The target is a DUF3303 domain-containing protein from an unclassified Synechococcus.

Target sequence: MTPLLKQPMRFVCNWSAPDAGRDPGYASACVGYMNSGKPMDQFDGFQVVSRVFYPQSGGGMMLVEANSLWHVYQFTGPWTKAFGVSIDVIPALSDEEFVSAEAAIAAAQS

The binding site is largely helical, spanning target residues P24 to S36 and W70 to F83, together with a loop that carries P39, M40, Q42, F43 and D44. It offers nonpolar surface alongside the charged side chains of D23, D44 and K81. The binder is a 93-residue minibinder that meets this site with five strands and their adjoining loops.

Starting binder sequence: GVRVRVIRRPEGSVSNVEEALEAGREAVREVVSPDDIVIRVVIAILPKRKTGTVIIWVIIRKIRPDGEREIVMIPLKKKLKGNIDHAHIYDLV

In silico complex, binder last:
């Protein structure tokens, strides 16, 4: 089966402090991950664009580009399996994609 | 508490998913003693074909004989001599 060629999709991955707070090793693991060079931040079909942590609540957010939700899961899966982190994954559009989508809708109505 | 360790390993090579998984399992065997209680082992095999490499991310959660909880993370970076065309995640134990 030949895969379809696409622009990468964007996803916002937002994890919440209550689930992460049930694992006292999570913060130390994140520090260890950063200090090891962020080995999973880029691989075939996936990359992290930006990431922030919410220090007051222990959660965080990252914007990623990926070929599919399956690729996003290859990053988030190890974290959820190892630490039980709860992650909301929200598909998103770029500025250009949003403008294009709205134009297509407008054209269909005329 | 929980003790967290990150262990770096020398670079080497693998030719396929099976060798990459075995490299991850070998890393686990070198870290886990017979007296440890293993809670979770996750091995993620993440190809980076543009650079001819593969990341093997090993995460181990265990309890030592003295009751101390420990998390060990082992990022292995290998030259990819063959083909691994997608990611693989192994949830072991």
């Amino acid at each position: 089966m030949t895969p379809l060629l696409k622009q990468p999709m964007r996803f916002v991955c937002n994890w919440s402090a209550p689930d992460a707070g049930r694992d006292p090793g999570y913060a130390s693991a994140c520090v260890g991950y950063m200090n090891s060079g962020k080995p999973m931040d880029q691989f075939d079909g996936f990359q992290v664009v930006s990431r922030v942590f919410y220090p007051q609540s222990g959660g965080g957010m990252m914007l990623v580009e990926a070929n599919s939700l399956w690729h996003v899961y290859q990053f988030t899966g190890p974290w959820t399996k190892a630490f039980g982190v709860s992650i909301d994954v929200i598909p998103a559009l770029s500025d250009e994609e949003f403008v294009s989508a709205e134009a297509a809708i407008a054209a269909a109505q005329s | 508490g929980v003790r967290v360790r990150v262990i770096r390993r020398p670079e080497g090579s693998v030719s396929n998913v099976e060798e990459a998984l075995e490299a991850g399992r070998e890393a686990v065997r070198e870290v886990v003693s017979p007296d440890d209680i293993v809670i979770r082992v996750v091995i993620a095999i993440l190809p980076k074909r543009k650079t001819g490499t593969v990341i093997i991310w090993v995460i181990i959660r265990k309890i030592r004989p003295d009751g101390e909880r420990e998390i060990v993370m082992i990022p292995l970076k290998k030259k990819l001599k063959g083909n691994i065309d997608h990611a693989h995640i192994y949830d072991l134990v």

All structures and binding outcomes described here come from prediction, and none has been measured. Each round introduces mutations into the binder and compares the result with the parent sequence, the best design up to that point.

## Round 1: R8V/K48N/H88Q

The calculation is indifferent to R8V/K48N/H88Q, and the parent sequence is retained. Binder V8 gives up the arginine's backbone hydrogen bond and packing with target S36. Binder N48 stays against target F43 and bonds to the Q42 backbone, while binder Q88 only grazes target Q74. Binder R40 also loses its bond to the target K81 backbone, so gains and losses may roughly cancel.

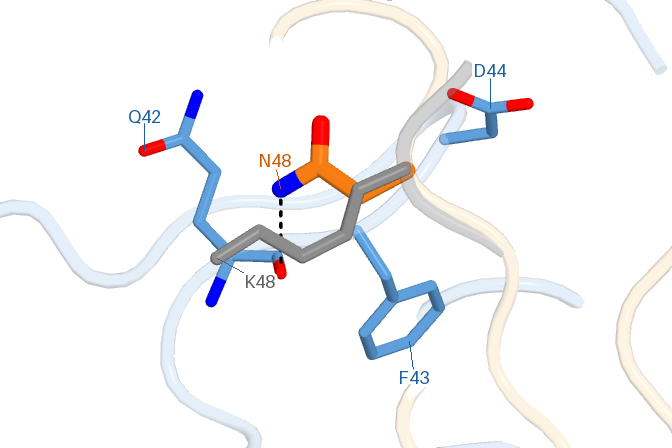
Binder mutation K48N beside target Q42, F43 and D44, with the old side chain gray, the new one orange and target residues blue. Dashes in these pictures mark polar contacts in a single prediction; the text counts only contacts that most of the models share.

## Round 2: V2E/L46I

V2E/L46I is disfavored by the calculation. Binder position 2 still touches target G25, but now places a negative charge near target D23. Binder I46 meets target M40 and F43 as the leucine does. Charge repulsion is a plausible cause, apparently not offset by new hydrogen bonds from binder R8 and K48, although the isoleucine may also contribute.

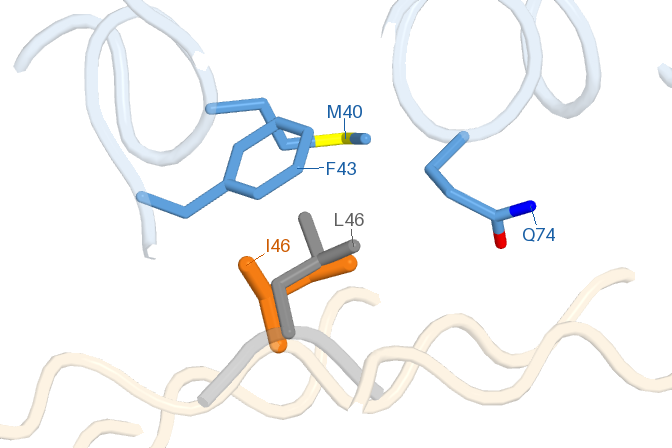
Binder mutation L46I with target M40, F43 and Q74.

## Round 3: I55V/M73N/I89S

The calculation disfavors I55V/M73N/I89S and cannot place the binder reliably. In the parent sequence, I55 rests on target P39, M73 on target A29 and G32, and I89 on target Q74, P78 and K81. Smaller or more polar side chains probably cover these surfaces less well, but their separate effects are unknown.

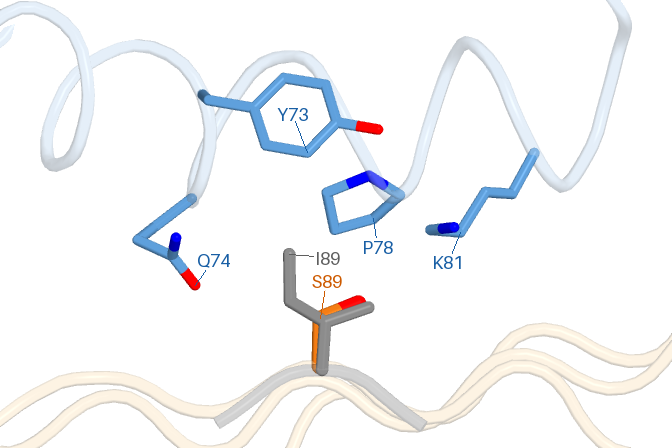
Binder mutation I89S with target Y73, Q74, P78 and K81.

## Round 4: L46I/R49K/A87T

L46I/R49K/A87T is disfavored. Binder I46 and T87 keep the partners of the residues they replace. Binder K49 touches target M1 and D44, but lacks the salt bridge and backbone hydrogen bond that R49 makes with D44. The backbone pairing of binder P47 with target D44 also disappears, and binder K48 trades packing for hydrogen bonds. A disturbed grip on this target loop may explain the result.

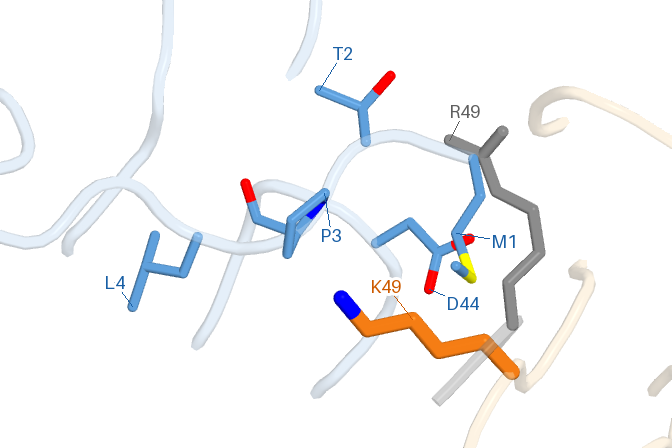
Binder mutation R49K near target M1, T2 and D44.

## Round 5: V42F/L46D/P47D

V42F/L46D/P47D is strongly disfavored, and no dependable complex emerges. In the parent sequence, V42 fits against target P78, K81 and A82, L46 covers target M40 and F43, and P47 pairs with the target D44 backbone. Phenylalanine may crowd the first patch, while the aspartates would bring negative charge to a nonpolar surface and an acidic neighbor.

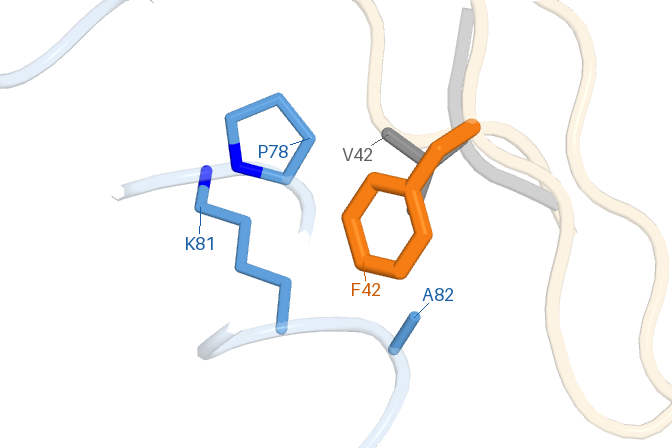
Binder mutation V42F with target P78, K81 and A82.

## Round 6: R8V/W57A/H86G

The calculation heavily disfavors R8V/W57A/H86G, leaving the binder's position uncertain. Binder W57 ordinarily spans target Y33, P39 and M40, and alanine is too small to fill that space. The resulting gap is a likely cost, possibly compounded by removing the side chains of binder R8 at target S36 and binder H86 at target W70.

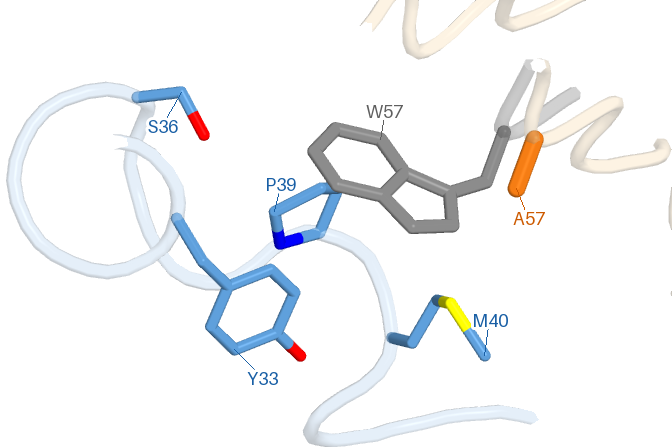
Binder mutation W57A with target Y33, S36, P39 and M40.

## Round 7: R8Q/K48M

R8Q/K48M is disfavored and gives no trustworthy binding geometry. The parent sequence uses R8 to contact target S36, and K48 to lie along target Q42 and F43. Both mutations remove positive charge, one near target D44, but the contacts do not clearly explain the outcome.

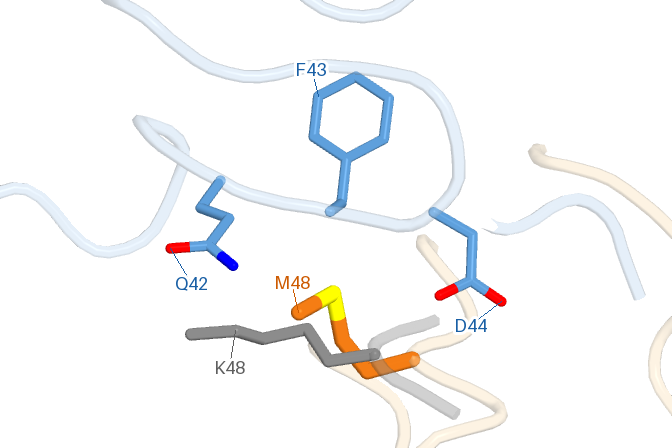
Binder mutation K48M beside target Q42, F43 and D44.

## Round 8: R8K/V42I/I59P

R8K/V42I/I59P is disfavored by a wide margin, with the complex left unresolved. Binder I59 sits in the third strand against target A82 and F83. Proline lacks a backbone amide hydrogen and may distort that strand. The more conservative changes, facing target S36 and P78, cannot be judged separately.

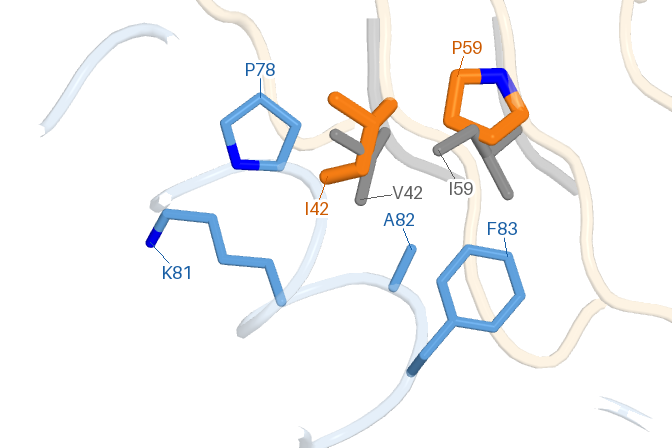
Binder mutations V42I/I59P with target P78, K81, A82 and F83.

## Round 9: V41I/W57A/P75F

V41I/W57A/P75F is strongly favored by the calculation and becomes the parent sequence. Binder A57 retains contact only with target M40. On the fourth strand, however, binder F75 reaches target Y33, P39 and M40, where proline touches just P39. Binder A44 and I59 also gain contact with target P78, while binder position 41 makes no steady contact before or after.

The phenylalanine thus takes over the tryptophan's patch. The contrast with round 6 suggests that this patch needs an aromatic ring, and that supplying it from position 75 lets the strands settle closer. No variant isolates any one of these mutations.

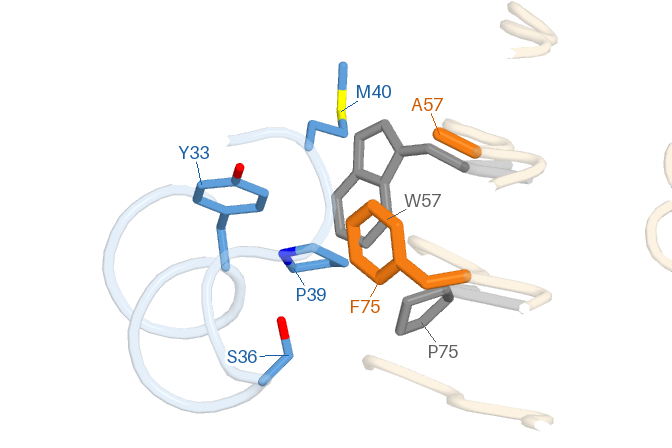
Binder mutations W57A/P75F with target Y33, S36, P39 and M40.

## Round 10: L46V/I59F

Against the new parent sequence, L46V/I59F is strongly disfavored. The shorter binder V46 keeps target F43 but no longer reaches M40. Binder F59 adds target W79 to its partners, yet binder R61 loses its packing against target F83. Too little bulk at one position and too much at the other may both matter; an added contact need not improve predicted binding.

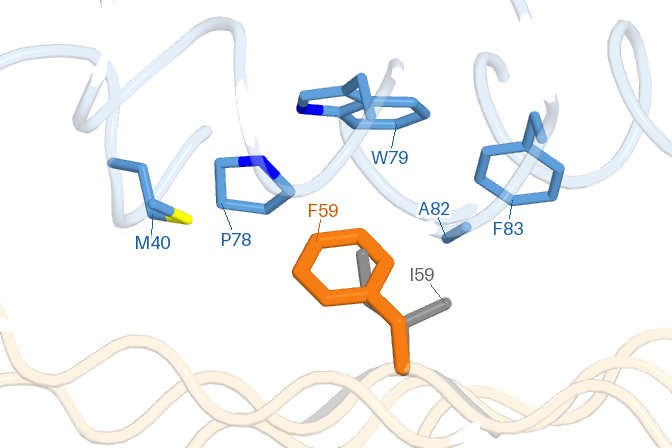
Binder mutation I59F among target M40, P78, W79, A82 and F83.

## Round 11: L46I/M73N/A87H

The calculation sharply disfavors L46I/M73N/A87H and finds no convincing arrangement of the chains. Binder M73 lies against target A29, G32 and Y33 in the parent sequence, a surface probably ill suited to polar asparagine. Histidine may crowd target Q74, which binder A87 touches. L46I and M73N both recur from disfavored variants, though never alone.

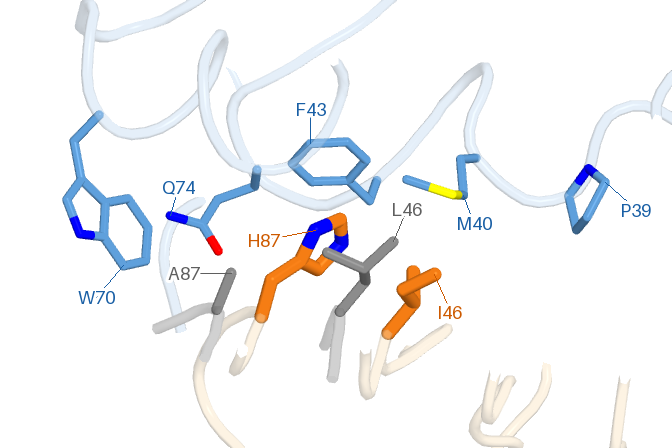
Binder mutations L46I/A87H with target M40, F43, W70 and Q74.

## Round 12: R40S/F75Y/A87V

R40S/F75Y/A87V is heavily disfavored. Binder S40 loses the arginine's packing and backbone hydrogen bond with target K81, and binder D91 stops packing there too. Binder Y75 keeps the phenylalanine's partners but brings a hydroxyl to a largely nonpolar patch. Binder V87 gains target F43 and W70, while binder A44 parts from target P78. A looser hold on that helix, the hydroxyl, or both could be responsible.

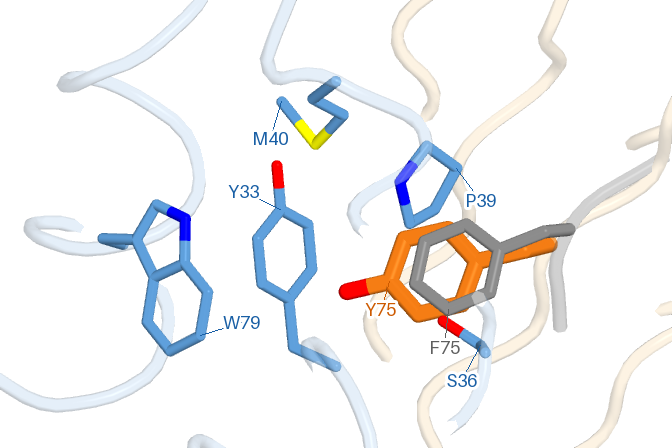
Binder mutation F75Y with target Y33, P39, M40 and W79.

## Round 13: K48N/D91E

K48N/D91E is neither favored nor disfavored, and is not carried forward. Binder N48 keeps target F43 but loses Q42, whereas the longer binder E91 forms a salt bridge with target K81. These effects may be small or may offset one another.

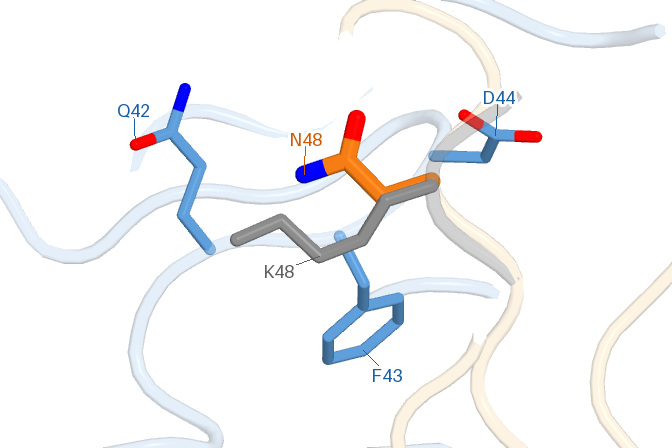
Binder mutation K48N with target Q42, F43 and D44.

## Round 14: R49K/D91E

R49K/D91E leaves the prediction essentially unchanged, so the parent sequence stands. Binder K49 loses the salt bridge to target D44 and the contact with target M1, while binder E91 again pairs with target K81. Unlike in round 4, the backbone hydrogen bonds to target D44 survive, which may be why lysine is tolerated here.

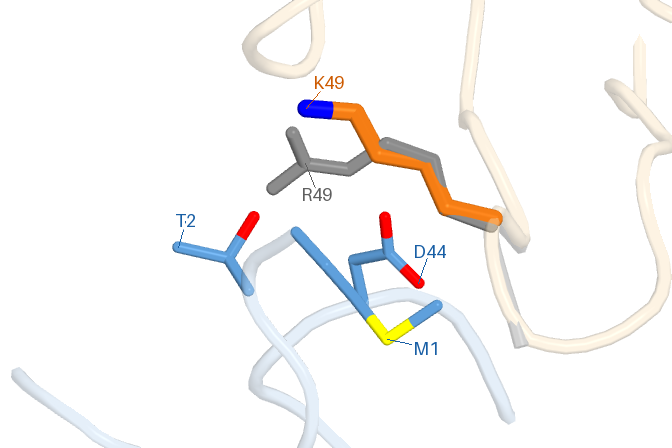
Binder mutation R49K with target M1, T2 and D44.

## Round 15: R8V/H88Q

The calculation favors R8V/H88Q, and both mutations enter the parent sequence. Binder V8 rests against target S36 without the arginine's hydrogen bond, and binder Q88, like the histidine, merely brushes target Q74. Binder I89 gains contact with target G77, while binder R40 loses packing against target K81.

In round 1, the same pair is neutral alongside K48N, and V8 has no steady contact. Its value therefore seems to depend on the surrounding sequence, although these modest contact changes do not fully explain the gain.

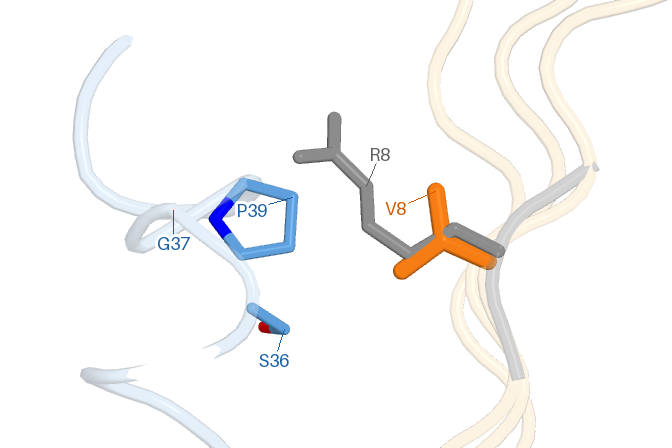
Binder mutation R8V beside target S36, G37 and P39.

## Round 16: R49K/R61Q/A87S

R49K/R61Q/A87S is strongly disfavored, and the binder has no well-defined placement. Binder R61 normally forms a salt bridge with target D23, bonds to the A82 backbone and leans on F83. Glutamine, shorter and neutral, is unlikely to do all this. Since R49K is tolerated in round 14, R61Q is a reasonable suspect, but a cost from lysine without E91, or from serine at target Q74, remains possible.

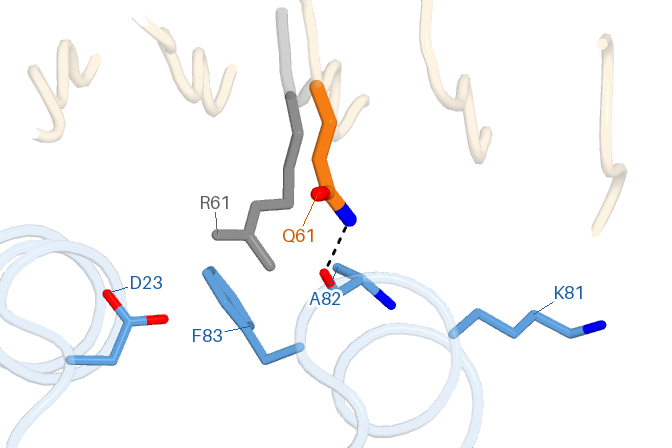
Binder mutation R61Q with target D23, K81, A82 and F83.

## Round 17: V42H/A44T/K48R

The calculation disfavors V42H/A44T/K48R by a large margin. Binder R48 gains hydrogen bonds to target Q42, but binder H42 loses target A82, and binder T44 only skims target Q74 and P78. Binder R61 also releases target A82 and F83, and binder I55 leaves target P39. Larger, more polar residues at positions 42 and 44 may hold the strands away from the helix.

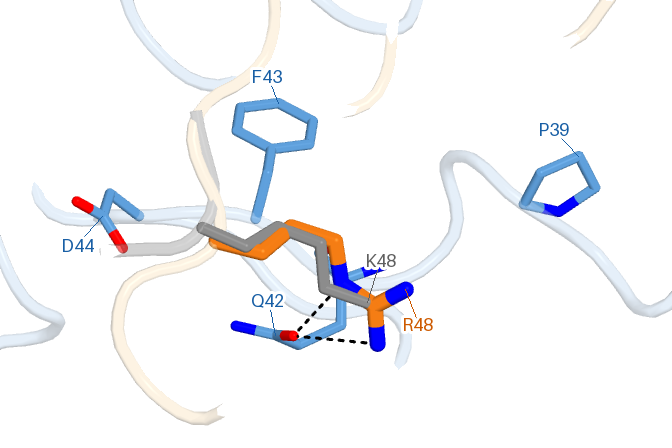
Binder mutation K48R with target P39, Q42, F43 and D44.

## The resulting design

The best design is that of round 15, which carries R8V/V41I/W57A/P75F/H88Q. It is strongly favored over the starting binder, and its interface is predicted with confidence.

Final binder sequence: GVRVRVIVRPEGSVSNVEEALEAGREAVREVVSPDDIVIRIVIAILPKRKTGTVIIAVIIRKIRPDGEREIVMIFLKKKLKGNIDHAQIYDLV

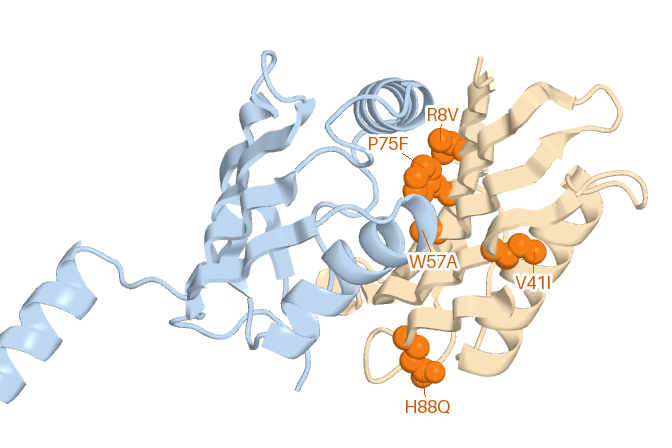
The final complex, with the target pale blue, the binder pale orange and side chains that differ from the start as orange spheres.

The predictions favor a closely fitted nonpolar center. Target Y33, P39 and M40 are best covered by binder F75 with a small alanine at position 57. Around them, the preferred binder has L46 against target M40 and F43, M73 against target A29 and Y33, and medium-sized aliphatic residues, V42, I59 and I89, along the target helix bearing P78. Alanine suits binder positions 44 and 87, and valine suffices at position 8.

At the edges, the predictions favor complementary charge and backbone hydrogen bonds: binder R61 with target D23 and A82, binder P47 and R49 with target D44, and binder R40 and an acidic residue 91 with target K81. They disfavor variants that leave the Y33 patch uncovered, put polar or oversized groups in the center, place acid near target D23 or D44, or introduce proline at binder position 59. Because every round combines mutations, these preferences for individual positions remain inferences.